# Fitting a nanobody to a bacterial helix-turn-helix domain

The surface this nanobody covers is mostly helical, with a short loop running through it. Alanines, isoleucines and phenylalanines form its nonpolar middle, and arginines, glutamates and a lysine lie around them. It belongs to our target, a bacterial HTH araC/xylS-type domain-containing protein. The structures and outcomes described here all come from computation, so treat them as plausible predictions that no experiment has checked.

The target sequence: MRGLVKEIRKDPTGDLSGRILALRADTSERMCSHSFHKEAGITPAQFVEATRIARAKMLLETSDWSLARIAARVGFGRLHALRRVFQKRLRIALGLYRDRFGGK

The starting nanobody: QVQLQESGGGLVQAGGSLRLSCAASGTISGFDLVGWYRQAPGKERELVAGILVGVYPLYADSVKSRFTISRDNAKNTVYLQMNSLKPEDTAVYYCAALYIGGSGSGYWGQGTQVTVSS

Computed backbone of the complex, before any changes:
């Protein structure tokens, strides 16, 4: 679990499905999900999504990358997916966040 | 070493509101989860609301839309605004700052009692 959590924080891109996470932790999907719930009351999917959003926020603040490039880089794939989660969780439109806090 | 101190608990009528505060003695920006847990008599402690990796708010289904978590980084303080309180929200509320994957490592406050009367 500790190694898996560190790897997710370091690089949240790629396939981080429950099956892949369980394989990386050398355990079942059920046991992996149980460990996250027991330690903190969260799901692996919630942790992955949160990490991707944190990385996107950092890139918005420190780079001149396009929004589409940021979405792909952090593991959302498509810009619409990043835009939806960012608005829902951070309660500010992605473009507005870039305008107020971005490097451009 | 971080010390966490809760405040704002008390007795309130159903339908009322309370705002809990958790003051940290140092920065809480490095933790995987900072937030609020609660434990009612005879029940296990449960996550009420948290901020995951500094940016991502989570809520238990039972408190969604009624409770709002927020933080003030300059004051190292986390807040829980609790609206439309119900008797089933009665519990001891704990502030926590946790590392995930560290076998329960992190810091906990001593708790503040919230009692909601019908």
């Amino acid at each position: 679990m500790r190694g898996l959590v560190k790897e997710i924080r370091k690089d949240p891109t790629g396939d981080l499905s429950g099956r892949i996470l369980a394989l990386r932790a050398d355990t079942s999907e059920r046991m992996c999900s149980h460990s996250f719930h027991k330690e903190a009351g969260i799901t692996p999917a919630q942790f992955v999504e949160a990490t991707r959003i944190a990385r996107a926020k950092m890139l918005l603040e420190t780079s001149d990358w396009s929004l589409a490039r940021i979405a792909a880089r952090v593991g959302f794939g498509r810009l619409h997916a990043l835009r939806r989660v960012f608005q829902k969780r951070l309660r500010i439109a992605l473009g507005l966040y870039r305008d107020r806090f971005g490097g451009k | 070493q971080v010390q966490l101190q809760e405040s704002g608990g008390g007795l309130v009528q159903a339908g009322g509101s309370l705002r809990l505060s958790c003051a940290a003695s140092g920065t809480i920006s490095g933790f995987d989860l900072v937030g609020w847990y609660r434990q009612a008599p005879g029940k296990e402690r449960e996550l009420v609301a948290g901020i995951l990796v500094g940016v991502y708010p989570l809520y238990a289904d039972s408190v969604k839309s009624r409770f709002t978590i927020s933080r003030d980084n300059a004051k190292n303080t986390v807040y829980l605004q609790m609206n439309s309180l119900k008797p089933e929200d009665t519990a001891v509320y704990y502030c926590a700052a946790l590392y995930i994957g560290g076998s329960g490592s992190g810091y906990w406050g001593q708790g503040t009692q919230v009692t909601v009367s019908s």

Residues are numbered sequentially along each chain, without an antibody numbering scheme. At the start, the binder's CDR2 loop (Leu52, Val53 and Val55 through Leu58) lies over the target from Ile42 to Lys57 and reaches Arg89. In CDR3, Ile100 and Gly101 meet the region around target Arg2, Phe36, Glu39 and Ala40. Asp32 in CDR1 forms a salt bridge with target Arg9, and framework Tyr37 hydrogen-bonds to the backbone of target Ala40. Each candidate carries a single mutation and is compared with the parent, meaning the best design so far.

1. Gly101 to Ser, compared with the parent, is predicted to preserve affinity for the target. This CDR3 glycine makes backbone hydrogen bonds to target Arg2 and Glu39. Serine keeps the Glu39 bond and loses the one to Arg2, while the binder's neighbouring Gly102 picks up a backbone bond to Glu39. The exchange looks roughly even, and the small side chain adds no packing. The starting design remains the parent.

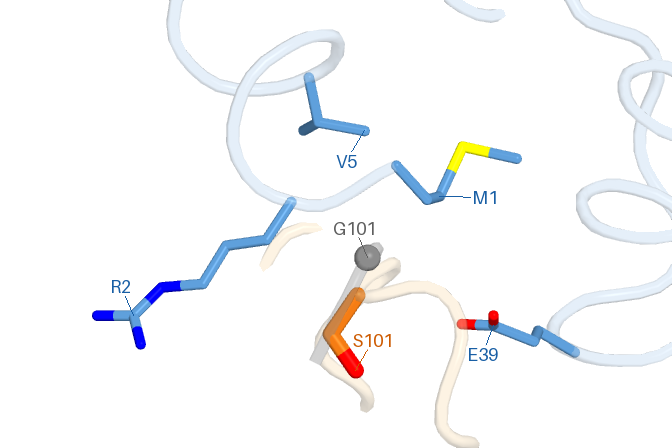
Gly101 to Ser beside target Met1, Arg2, Val5 and Glu39, with the old side chain in gray, the new one in orange and target residues in blue, as in all the close-ups. Here and below, any dashes link polar atoms that lie close in one sampled model; the discussion ignores those that don't recur across predictions.

2. With Gly101 changed to Phe, the binder's modelled hold on the target tightens. The backbone bond to target Arg2 goes and the one to Glu39 stays, but now a ring nestles among target Met1, Arg2, Val5, Ser35, Phe36 and Glu39. The binder's Ile100 gives up its contact with Phe36. Covering this partly nonpolar patch, which glycine and serine have too little side chain to fill, probably explains the gain. This candidate becomes the parent.

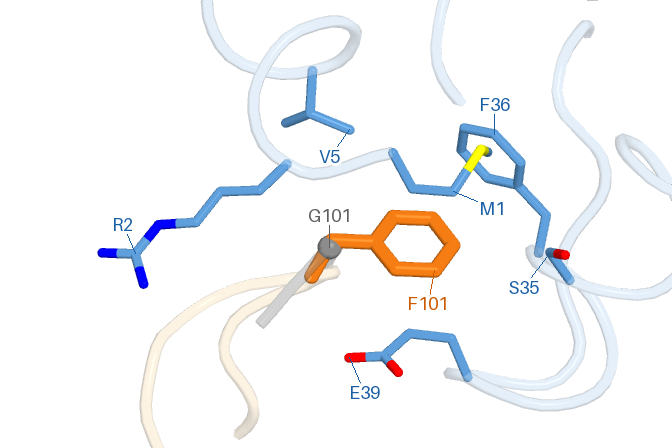
Gly101 to Phe among target Met1, Arg2, Val5, Ser35, Phe36 and Glu39.

3. Predicted binding with Ile100 to His worsens sharply. In the parent, this CDR3 isoleucine rests against target Ala40 and Phe47, whereas histidine only grazes Arg9 and Glu39. Next door, the binder's Phe101 loses Met1, Arg2 and Ser35. New contacts elsewhere, including binder Asp32 and Val53 against target Phe47, do not make up for it. A polar ring seems a poor match for this greasy spot, and Ile100 stays.

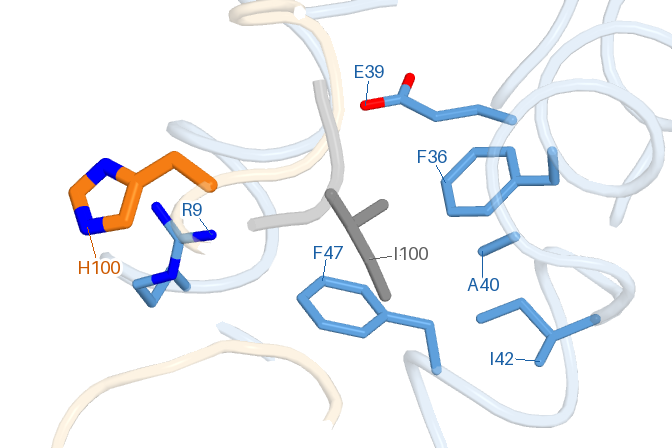
Ile100 to His near target Arg9, Glu39, Ala40 and Phe47.

4. Next to the parent, the Val55 to Trp candidate is probably a much weaker binder. Valine, in CDR2, fits against target Ile53, Ala54 and Lys57. Tryptophan keeps only Lys57, and the binder's Leu52 loses touch with target Gln46. The larger side chain thus reaches less of the helix, which suggests it is too bulky to settle where valine sits. The mutation is dropped.

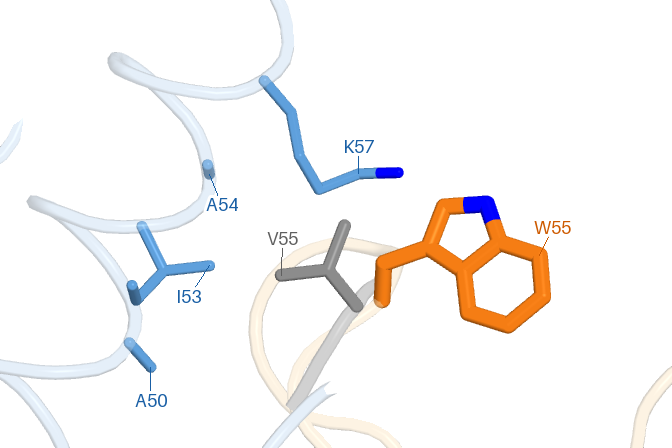
Val55 to Trp beside target Ile53, Ala54 and Lys57.

5. Leu33 to Ile is predicted to leave affinity about where the parent has it. This CDR1 leucine just brushes target Ala40 and Ile42, and isoleucine sits more snugly against both. Elsewhere, binder Asp32 and Val53 gain target Phe47, and Val55 gains Ala50. Against that, binder Leu52 loses Phe47, and Tyr56 loses both its packing with Glu49 and its hydrogen bond to Arg89. Gains and losses appear to cancel, so Leu33 is kept.

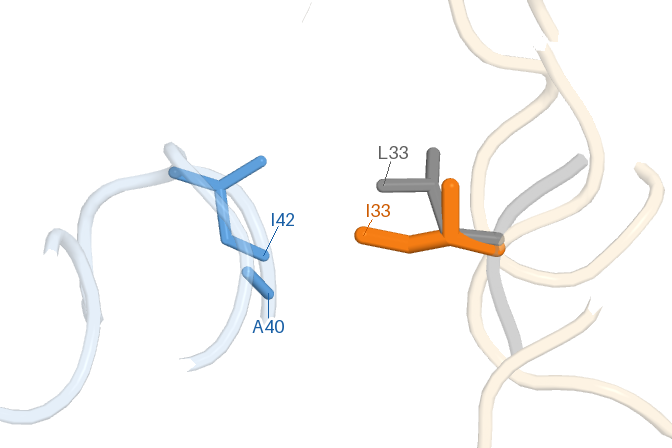
Leu33 to Ile next to target Ala40 and Ile42.

6. With Ile100 changed to Val, the binder's grip is expected to hold. The shorter side chain keeps target Phe47 and trades Ala40 for Phe36 and Ile42, while the backbone of binder Phe101 gains a hydrogen bond to Arg2. Valine is branched and nonpolar like isoleucine, which is likely why it works here when histidine does not. With no clear gain, the parent is unchanged.

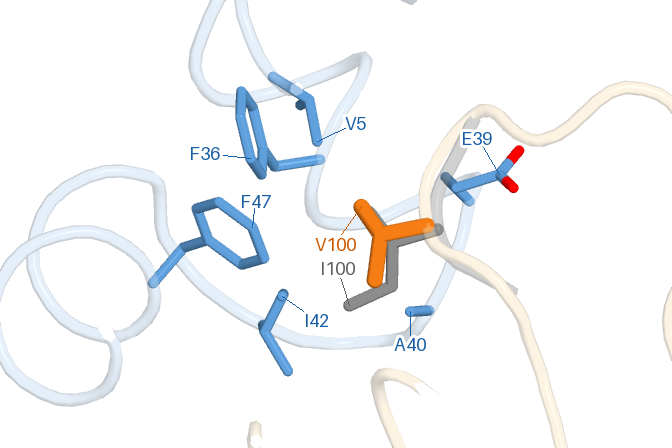
Ile100 to Val among target Phe36, Ala40, Ile42 and Phe47.

7. Computed binding with Phe101 to Pro falls steeply. Proline still touches target Met1, Val5 and Phe36, but it loses Arg2, Ser35 and Glu39, including the backbone hydrogen bond to Glu39. Binder Ile100 also loses Phe47, among other shifts. Proline has no backbone NH to donate and restricts the shape of a loop, so the damage may come from the backbone as well as the smaller ring. Phe101 stays.

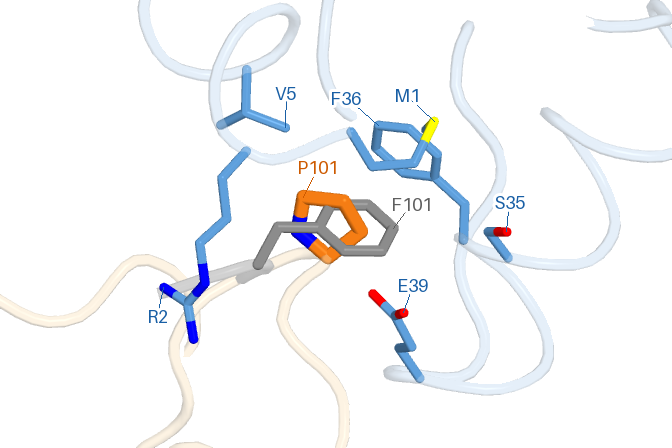
Phe101 to Pro with target Met1, Arg2, Val5, Ser35, Phe36 and Glu39.

8. The Tyr99 to Arg candidate is predicted to be about as good a binder as the parent. Both side chains at this CDR3 position make only glancing contact with target Glu39. An arginine near a glutamate might suggest a salt bridge, but none forms in the model. The position seems too peripheral for the swap to matter, and Tyr99 is retained.

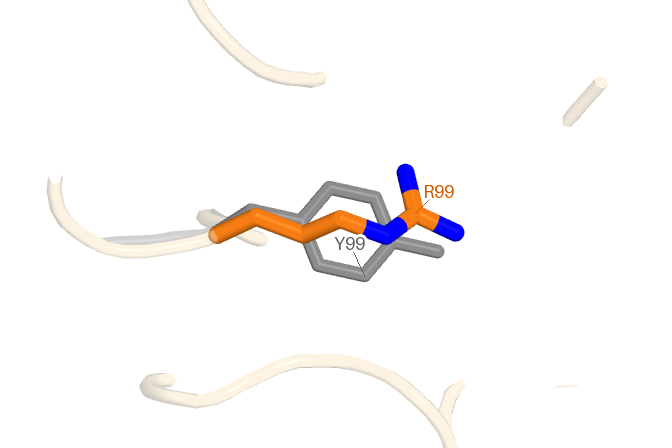
Tyr99 to Arg, with no target residue close enough to be drawn.

9. Leu52 to Met, compared with the parent, is expected to maintain affinity. This CDR2 leucine lies against target Ile42, Gln46, Phe47 and Ala50, and methionine keeps all but Gln46. Binder Val53 gains target Ala54, Tyr56 gains Ile53, and the backbone of Ile100 bonds to Arg9, yet these bring no clear benefit. One medium-sized nonpolar side chain apparently stands in for another. The parent stays as it is.

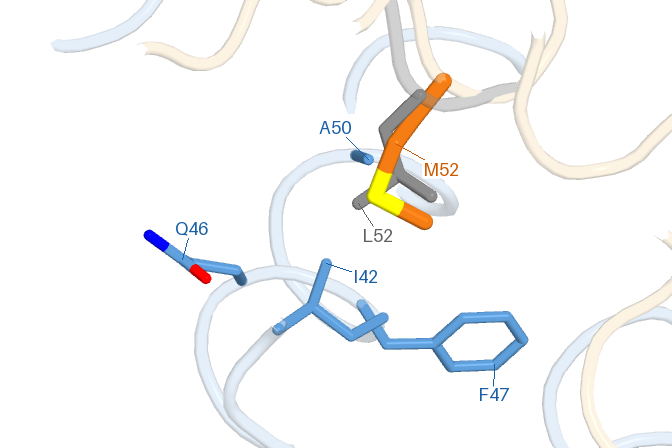
Leu52 to Met against target Ile42, Gln46, Phe47 and Ala50.

10. With Leu52 changed to Arg, the predicted hold on the target loosens drastically. The model cannot place this candidate reliably, so there are no new contacts to read. A reasonable guess is that a positive charge is costly to bury against target Ile42, Phe47 and Ala50, where leucine and methionine both sit comfortably. The mutation is discarded.

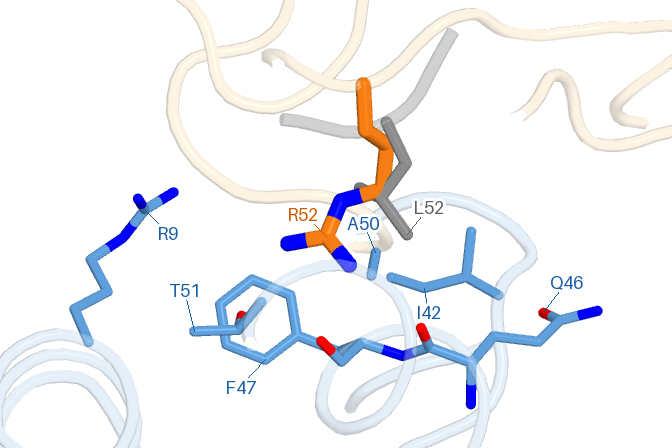
Leu52 to Arg, laid onto the parent's pose, near target Ile42, Gln46, Phe47 and Ala50.

11. Modelled binding with Leu52 to Tyr improves. Tyrosine keeps target Ile42 but leaves Gln46, Phe47 and Ala50, instead lying against Ala40 and hydrogen-bonding to its backbone. It takes over that role from the binder's Tyr37, which loses its Ala40 contacts. CDR1 also engages more fully: the backbones of Gly30 and Phe31 bond to target Arg9, and Asp32 adds a salt bridge with Arg2. An uncharged ring with a polar tip seems to suit this loop, though the gain may owe as much to the CDR1 contacts. This candidate becomes the parent, carrying Tyr52 and Phe101.

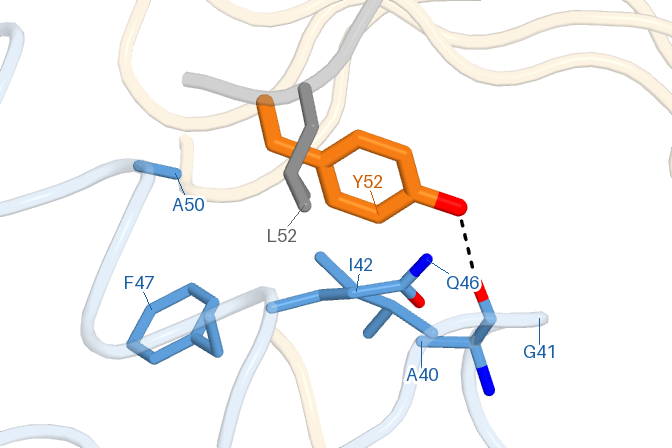
Leu52 to Tyr with target Ala40, Gly41, Ile42, Gln46, Phe47 and Ala50.

12. Against the new parent, the Leu33 to Arg candidate is probably a far weaker binder. Leucine only skims target Ala40, while arginine hydrogen-bonds to its backbone. However, CDR2 loses contacts: binder Val53 with target Ala54, Pro57 with Arg89, and Leu58 with Gln46. Fitting a long, charged side chain here may shift the binder at a cost the new bond cannot repay. Leu33 stays.

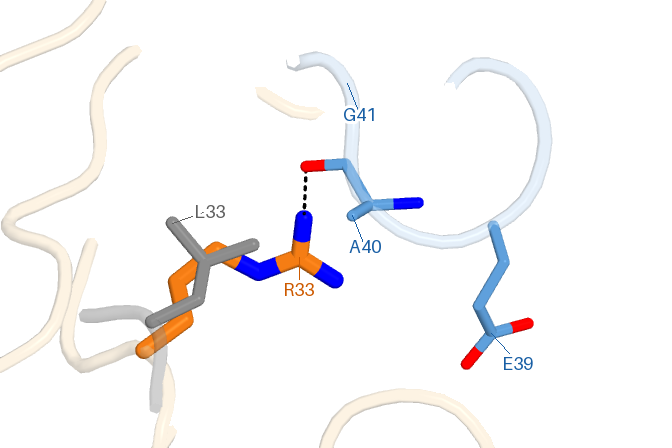
Leu33 to Arg beside target Glu39, Ala40 and Gly41.

13. Val53 to Tyr is predicted to reduce affinity greatly relative to the parent. This CDR2 valine tucks against target Phe47, Ala50, Thr51 and Ala54. Tyrosine keeps only Ala54 and reaches over to Arg9, lying against it and forming a hydrogen bond. Binder Gly30 and Phe31 lose their bonds to Arg9, and Asp32 loses its salt bridge with Arg2. Although binder Tyr52 picks up Phe47 and Ala50, the ring appears to outgrow valine's niche and disrupt CDR1. Val53 is kept.

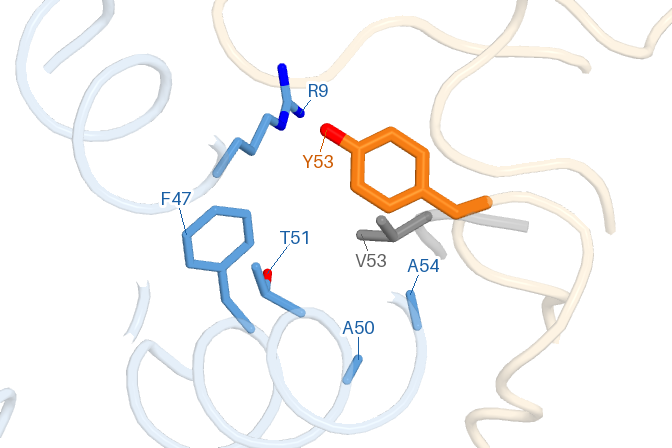
Val53 to Tyr near target Arg9, Phe47, Ala50, Thr51 and Ala54.

14. With Phe101 changed to Leu, the binder's hold is expected to loosen. Leucine still meets target Met1, Val5, Ser35, Phe36 and Glu39, but it loses Arg2 and the backbone hydrogen bond to Glu39. Binder Val53 also slips off target Ala54. The drop is milder than with proline, consistent with leucine covering much of the patch, though less fully than a broad aromatic ring. Phe101 remains.

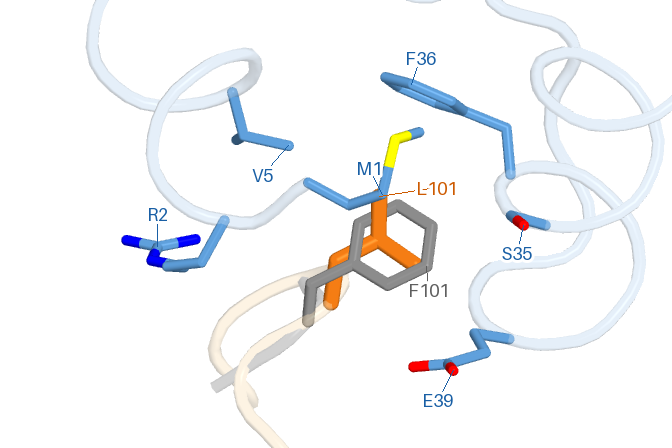
Phe101 to Leu among target Met1, Arg2, Val5, Ser35, Phe36 and Glu39.

15. Predicted binding with Ile100 to Asp worsens severely. In this parent, isoleucine touches target Val5, Ala40 and Phe47, and its backbone bonds to Arg2. The aspartate candidate yields no trustworthy pose, so its contacts are unknown. A negative charge in that nonpolar setting, close to target Glu39, is likely unfavorable, in keeping with the histidine and valine results. The mutation is not carried forward.

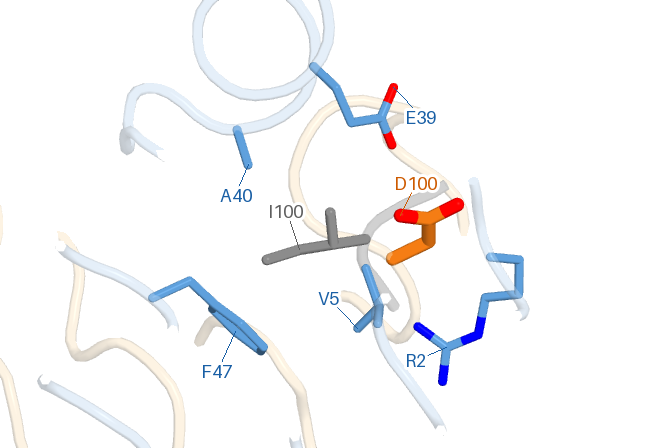
Ile100 to Asp, laid onto the parent's pose, near target Arg2, Val5, Glu39, Ala40 and Phe47.

16. Versus the parent, the Tyr56 to Phe candidate is predicted to be much the weaker binder. This CDR2 tyrosine lies against target Gln46, Glu49, Ala50 and Arg89, and hydrogen-bonds to Glu49 and Arg89. Phenylalanine lacks the hydroxyl and loses both bonds, along with the Gln46 contact. Binder Pro57 loses Arg89 and Leu58 loses Gln46 as well. The hydroxyl probably anchors this stretch of loop, although candidate 5 lost the Arg89 bond with no net cost. Tyr56 stays.

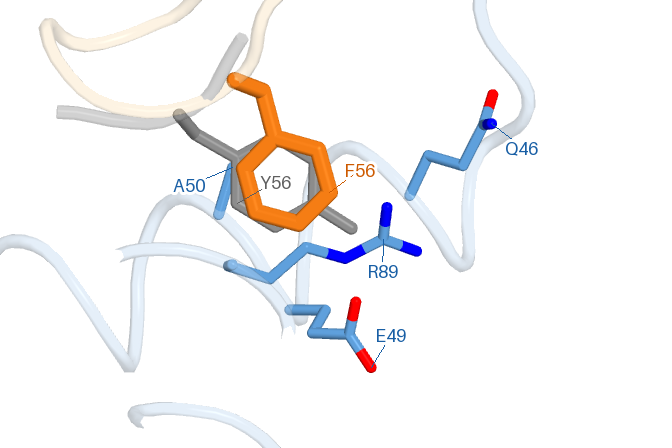
Tyr56 to Phe with target Gln46, Glu49, Ala50 and Arg89.

The best design overall is candidate 11, which combines Gly101 to Phe with Leu52 to Tyr. It is predicted to bind far better than the starting nanobody, and the model is confident about its interface.

The final sequence: QVQLQESGGGLVQAGGSLRLSCAASGTISGFDLVGWYRQAPGKERELVAGIYVGVYPLYADSVKSRFTISRDNAKNTVYLQMNSLKPEDTAVYYCAALYIFGSGSGYWGQGTQVTVSS

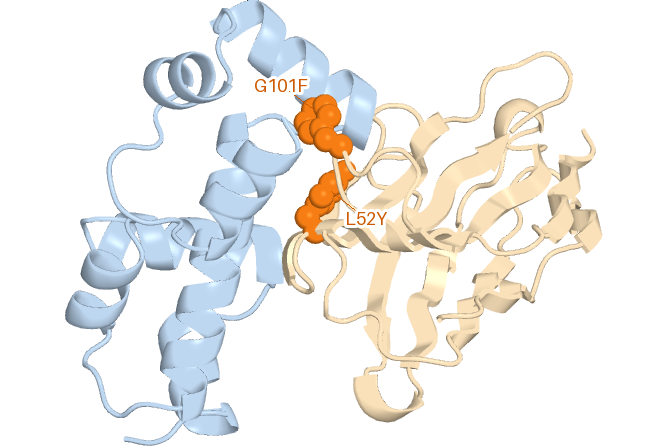
The whole final complex, with the target in pale blue, the binder in pale orange and the side chains that differ from the start as orange spheres.

So what does this target want from a binder? In CDR3, the predictions favor a broad aromatic ring at position 101, covering target Met1, Arg2, Val5, Ser35, Phe36 and Glu39. Beside it, they favor a branched nonpolar residue at 100, isoleucine or valine, against target Phe47.

In CDR2, they favor tyrosine at 52, where it can bond to the backbone of target Ala40, and compact valines at 53 and 55 along the target helix. Position 56 does better with tyrosine, whose hydroxyl reaches target Glu49 and Arg89. In CDR1, the favored design has Gly30, Phe31 and Asp32 engaging target Arg9, with Asp32 also reaching Arg2. Position 33 accepts leucine or isoleucine, and 99 accepts tyrosine or arginine.

The predictions argue against arginine at binder positions 33 and 52, histidine or aspartate at 100, proline and to a lesser degree leucine at 101, large rings at 53 and 55, and removing the hydroxyl at 56. They favor added bulk or a new hydrogen bond only where it fits without pulling the rest of the interface out of place.